Designing a nanobody against a DUF424 family protein

How does a binder cover greasy side chains without stranding the charges beside them? This site on a DUF424 family protein from Candidatus Nanopusillus sp. mixes hydrophobic I7, L11, V46 and F55 with acidic E9, E54, E57 and D58 and basic K14 and K50.

Target sequence: MRAYINIYESLQGKIITLCDEELLGRTIKQSDMKYNIGEFYKGELVNLSKVDKEFFEDVSSIHAIGKNVIKRLLDIGIINREDLNKVRYIGDVPILLIFYV

Starting nanobody: EVQLVESGGGQVETGGSLRLSCQASGSLDRFSRFAWFRQRPGKEREFVATIYRTGYLTTYGSSVKGRFTISRDNAKSTVYLQMNSLKPEDTAVYYCYARRSGRSSWGQGTQVTVSS

This is the structural model for those sequences.
């Protein structure tokens, strides 16, 4: 199972994006709203089994799109069951945004 | 405490190459990641590249991706930045950075000057 992971580093922290392999480049729709899954999520294509907790050190926010990346975050303990209540859907695509202060 | 010492900076013409080195005073495996940042004239310090402990994942700033390569040699306790196809806008002081358990360590910086 592969996914795109991108890390935006700065002195103030980092933003990590994760996107299921099949979702990058899609336009997803709900009602009149359209959202293109594009450059913000375009990163390195990696095997999810290699996505470990160390990548999330000092993270300021996590932007995850797709069921497989969200499951990986749960499996490695980056998110917990309470965080699943924050999942939104655009069509059939789950999206999870987590911000740390 | 851990010290980071950069070397390899200097003056080079547009299109040229340089390799920066960052010597750490201890084992690289004690740190979660190493990075290079730079401060261009009149600008804030900005991200250049990161390499994680395993070396499996590296990331690059958009302005240097495809031209710069970060790497590490654990035996020499050294992190490298190979800079190819240098441009005048790459002129900056380059800083080595290391992160461990909430602590940051910075080198003193090495000047890179790219002339037209």
């Amino acid at each position: 199972m592969r996914a795109y992971i991108n890390i935006y580093e700065s002195l103030q922290g980092k933003i990590i994006t994760l996107c299921d392999e099949e979702l990058l480049g899609r336009t997803i729709k709900q009602s009149d709203m359209k959202y293109n899954i594009g450059e913000f999520y375009k990163g390195e294509l990696v095997n999810l089994s290699k996505v470990d907790k160390e990548f999330f050190e000092d993270v300021s926010s996590i932007h995850a799109i797709g069921k497989n990346v969200i499951k990986r975050l749960l499996d490695i303990g980056i998110i917990n069951r309470e965080d699943l209540n924050k999942v939104r859907y655009i069509g059939d695509v789950p999206i999870l945004l987590i911000f740390y202060v | 405490e851990v010290q980071l010492v950069e070397s390899g900076g200097g003056q080079v013409e547009t299109g040229g190459s340089l390799r920066l080195s960052c010597q750490a005073s201890g084992s690289l495996d004690r740190f979660s990641r190493f990075a290079w940042f730079r401060q261009r004239p009149g600008k804030e310090r900005e991200f250049v590249a990161t390499i994680y402990r395993t070396g499996y994942l590296t990331t690059y700033g958009s302005s240097v991706k495809g031209r710069f390569t970060i790497s590490r040699d654990n035996a020499k306790s050294t992190v490298y930045l190979q800079m190819n196809s240098l441009k005048p806008e790459d002129t900056a002081v380059y800083y080595c950075y290391a992160r461990r358990s909430g602590r940051s360590s910075w080198g003193q910086g090495t000047q890179v000057t790219v002339s037209s």

Numbering runs sequentially along each chain, without an antibody scheme. Every structure and binding outcome here is a prediction, and nothing has been measured.

At the start, the binder's CDR2 lies over target I7, E54 and F55, arginines in CDR1 and CDR3 reach target D58, and framework aromatics meet target L11. Each candidate is built from and compared with the incumbent, the best design so far.

1. What does G55L do in CDR2? It gives a far better predicted binder, which becomes the incumbent. Glycine has no lasting contact, whereas leucine rests against target V46 and K50, and neighboring binder T54 now engages target D52 and F55. Covering valine and the hydrocarbon stem of lysine plausibly explains the gain.

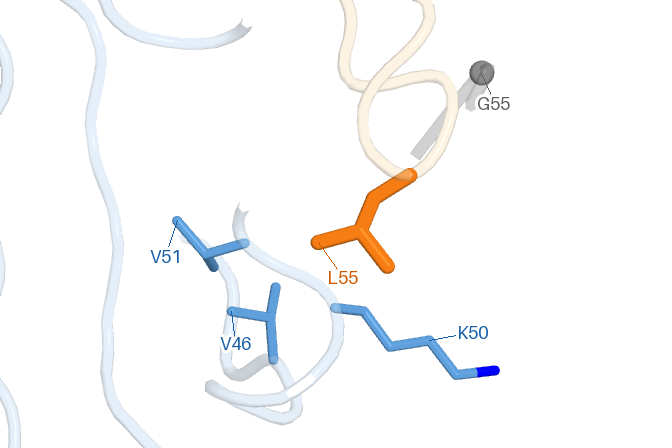
G55L near target V46, K50 and V51, with the old binder laid onto the new pose, the old side chain gray, the new orange and target residues blue. Throughout, dashed lines are the polar contacts of just the one model drawn; the description keeps to bonds found in a majority of the models.

2. How does Y52D+T54A+L57F, all in CDR2, fare? It is predicted to be damaging. The pose shifts, and the aspartate forms a salt bridge with target K14 but lacks tyrosine's contacts with target E9 and F55. Alanine gives up the hydrogen bond to target D52. Phenylalanine reaches additional hydrophobic residues, apparently without compensating.

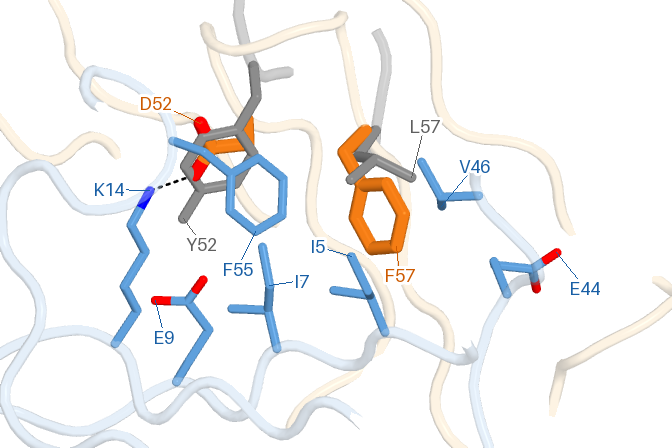
L57F and Y52D among target I7, E9, K14 and F55.

3. What about R33S+L55I, in CDR1 and CDR2? This candidate is a poorer predicted binder. Serine loses arginine's salt bridge to target D58, while isoleucine, branched nearer the backbone than leucine, keeps target K50 but misses V46. Either loss could contribute.

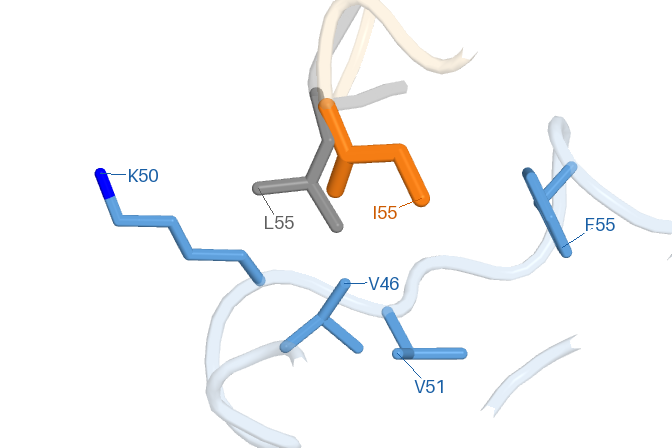
L55I beside target V46, K50, V51 and F55.

4. What follows from R53D+T59Y in CDR2? The pair is predicted to be severely damaging. In the incumbent, binder R53 pairs with target E54, and binder T59 meets target I7 and E9. The candidate has no reliable pose, so its contacts are unknown. An aspartate facing a glutamate may be repelled, but neither replacement is tested alone.

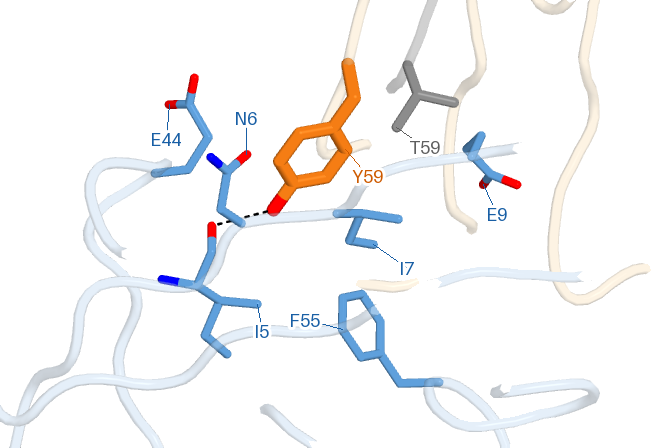
T59Y with target I5, N6, I7, E9, E44 and F55.

5. Does S101G in CDR3 matter? It is predicted to be tolerated, with no clear change, so the incumbent stays. Serine only grazes target E57, whereas glycine hydrogen-bonds to it through the backbone. Binder T59 loses its hydrogen bond to target E9, perhaps offsetting that.

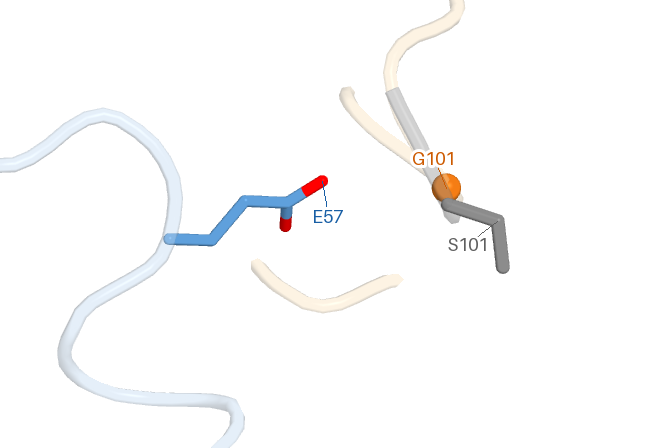
S101G next to target E57.

6. How does R53A+L57A+S101I, across CDR2 and CDR3, compare? It is a much poorer predicted binder and cannot be placed with confidence. The alanines remove the charge that pairs with target E54 and the leucine that covers target I7, E44 and F55. These losses are plausible causes, although isoleucine at the peripheral position 101 may contribute.

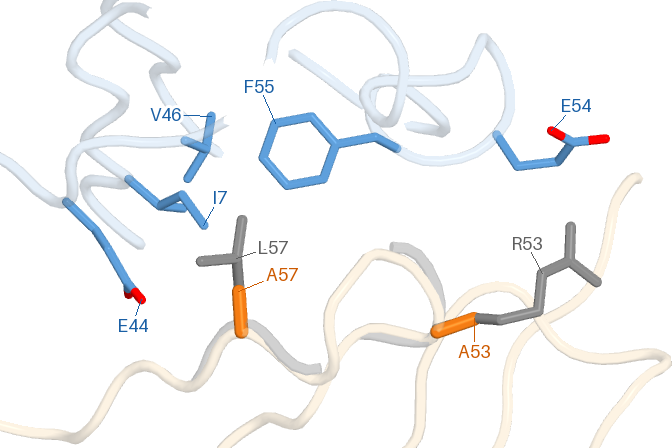
L57A and R53A, laid onto the earlier design's pose, near target I7, E44, E54 and F55.

7. What happens with S32T in CDR1? The replacement is predicted to be strongly damaging. Threonine retains the hydrogen bond to target E57 and also touches target E54. Elsewhere, some contacts appear, while binder Y52, L57 and T59 lose packing against target K14, I7 and E9, respectively. This mixed exchange does not readily explain so large a drop.

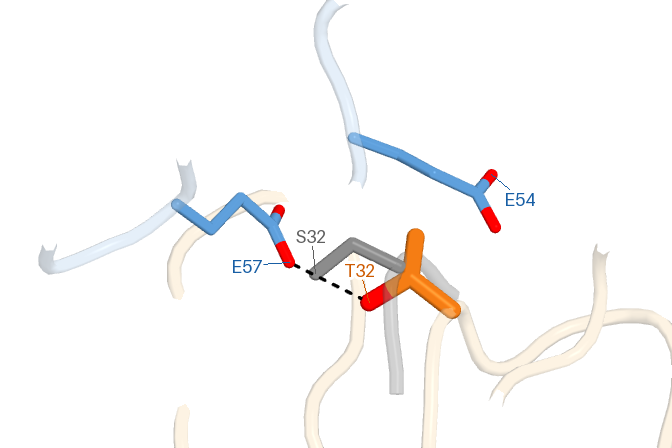
S32T beside target E54 and E57.

8. And G102F in CDR3? A far poorer predicted binder results. Glycine's backbone hydrogen bond to target E57 gives way to phenylalanine lying against that residue, and binder R99 loses its salt bridge to it. A nonpolar ring is probably a poor substitute for a carboxylate's polar partners.

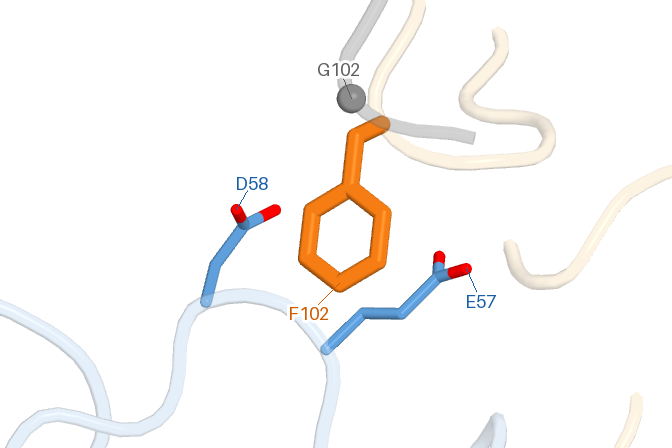
G102F near target E57 and D58.

9. Where does T54G+L55G+R100E, in CDR2 and CDR3, lead? The combination is predicted to be damaging. The glycines abandon contacts with target V46, K50, D52 and F55 and may loosen the loop. Position 100 only brushes target E57 with either charge. New salt bridges from binder R33 apparently cannot make up the difference.

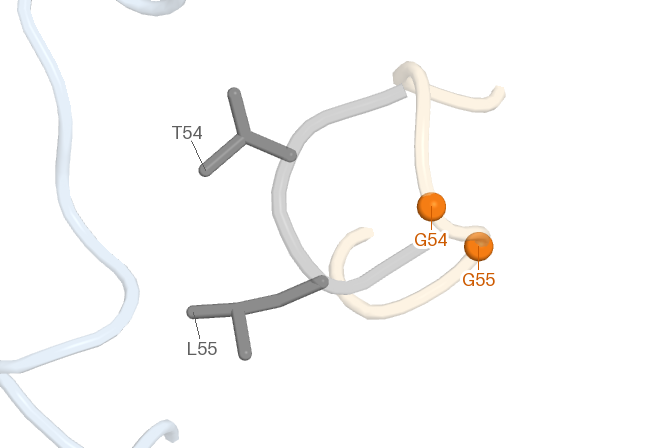
T54G and L55G, with the old binder laid onto the new pose and no target residue close enough to draw.

10. What is the effect of L55F in CDR2? It is predicted to be highly damaging. Leucine fits against target V46 and K50, but phenylalanine yields no trustworthy pose. Both are hydrophobic, so the ring's size or rigidity is the likely problem.

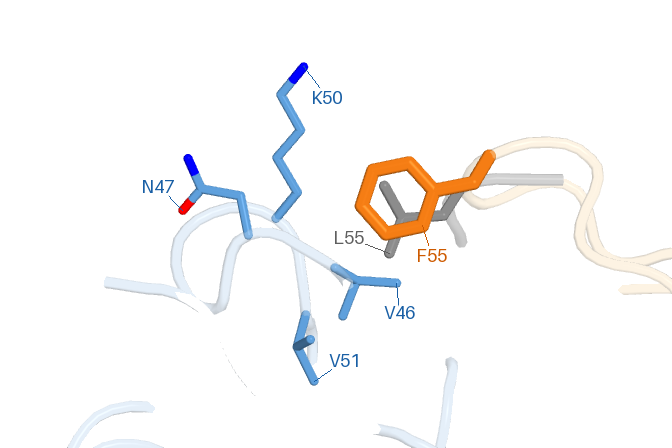
L55F with target V46, N47, K50 and V51.

11. How does CDR2 respond to Y52E+R53I+L57D? The candidate is a much poorer predicted binder, with no dependable placement. Acids replace the side chains covering target I7 and F55, and the arginine partner of target E54 disappears. Lost hydrophobic cover and repulsion from an acidic surface are both reasonable explanations.

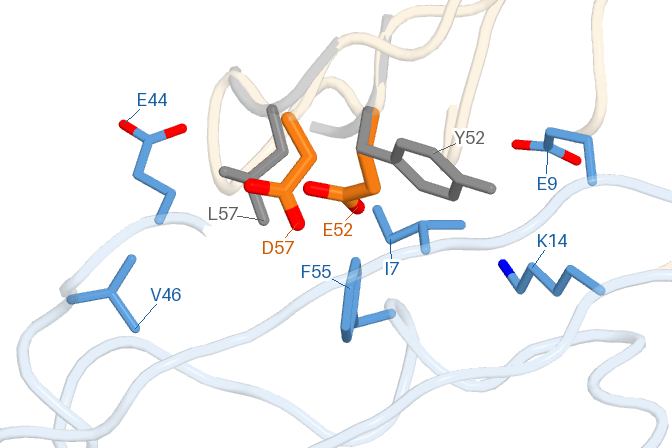
Y52E and L57D, laid onto the earlier design's pose, among target I7, E9, K14, E44 and F55.

12. What comes of R30S+F31Y+T59Y? The set is predicted to be advantageous and joins G55L in the incumbent. Neither CDR1 position contacts the target steadily, before or after. In CDR2, tyrosine keeps threonine's contact with target I7, gives up E9, hydrogen-bonds to the backbone of target I5 and lies against N6, E44 and F55. This wider reach may help, though indirect CDR1 effects cannot be separated from it. The result also casts suspicion on R53D in candidate 4.

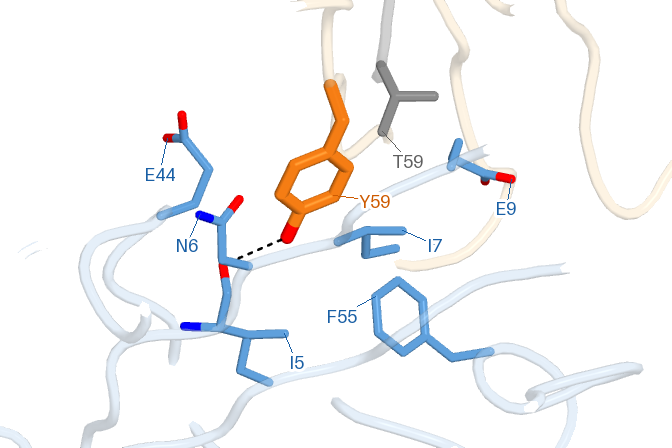
T59Y among target I5, N6, I7, E9, E44 and F55.

13. What does R99S do in CDR3? It makes a poorer predicted binder. Arginine forms salt bridges with target E57 and D58, whereas serine offers only a hydrogen bond to E57. These adjacent acids seem to prefer a long, positive side chain.

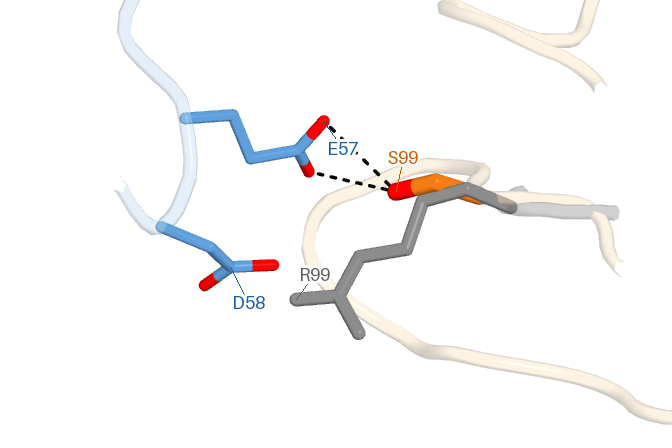
R99S beside target E57 and D58.

14. How does S32T+T50V, in CDR1 and CDR2, turn out? It is a better predicted binder and becomes the incumbent. Threonine keeps the hydrogen bond to target E57 and adds packing against E54 and E57, while binder R33 gains salt bridges to target E57 and D58. Position 50 scarcely reaches target E9 either way. S32T alone is predicted to be strongly damaging in candidate 7, so the reversal may reflect T50V, the replacements from candidate 12, or both.

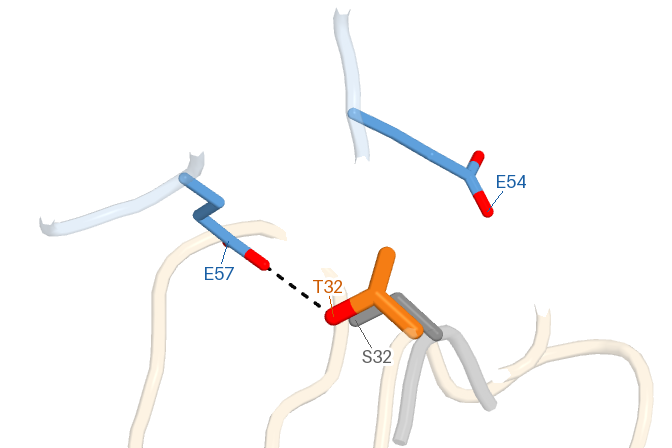
S32T with target E54 and E57.

15. What about T54Y+Y97Q+R99K, in CDR2 and CDR3? It is predicted to be very damaging, and no credible pose emerges. Tyrosine may crowd the spot where threonine meets target D52 and F55, and lysine may not span target E57 and D58 as arginine does. Binder Y97 has no regular target contact but could support the loop.

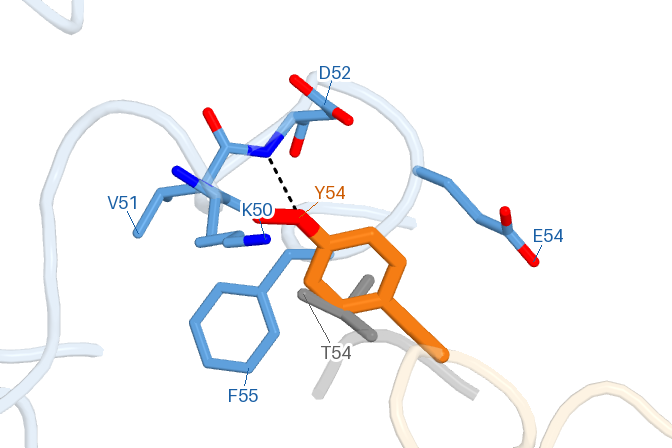
T54Y near target K50, V51, D52, E54 and F55.

16. What results from R33H+Y59R+Y97L, one in each CDR? This is a far poorer predicted binder, whose pose is too uncertain to read. Mostly neutral histidine replaces the arginine that pairs with target E9, E57 and D58, and arginine replaces the ring lying along target I5, N6 and I7. Either could be responsible, as could an indirect effect at position 97.

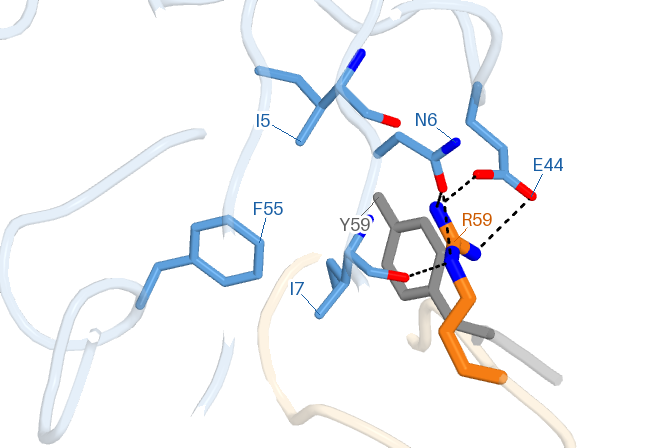
Y59R beside target I5, N6, I7, E44 and F55.

The best design overall is candidate 14, a far better predicted binder than the start, with a confidently modelled interface. It carries R30S+F31Y+S32T+T50V+G55L+T59Y.

Final sequence: EVQLVESGGGQVETGGSLRLSCQASGSLDSYTRFAWFRQRPGKEREFVAVIYRTLYLTYYGSSVKGRFTISRDNAKSTVYLQMNSLKPEDTAVYYCYARRSGRSSWGQGTQVTVSS

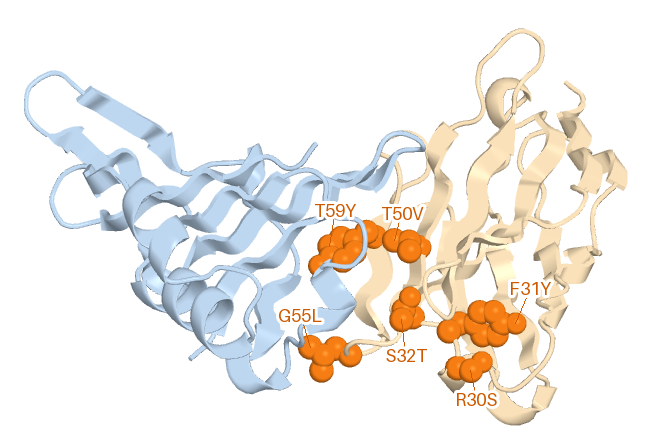
The final complex, with the target pale blue, the binder pale orange and side chains that differ from the start as orange spheres.

What does this target want from a binder? The predictions favor a closely fitting CDR2 over its hydrophobic residues. The clearest case is binder position 55, where leucine against target V46 and K50 outperforms both glycine and phenylalanine. Binder Y52, T54, L57 and Y59 cover the surface around target I7 and F55, with the tyrosines and threonine adding hydrogen bonds, though these positions are tested only in combinations. Framework F37 and W106 cover target L11 but are never varied.

Opposite the target's acids, the predictions favor arginine at binder position 99 and, less directly, at 33 and 53. They favor glycine over phenylalanine at 102, accept serine or glycine at 101, and support threonine at 32 only in its final context. They argue against adding acids to CDR2, stripping away its contacting side chains, or assuming that a replacement behaves alike in every background.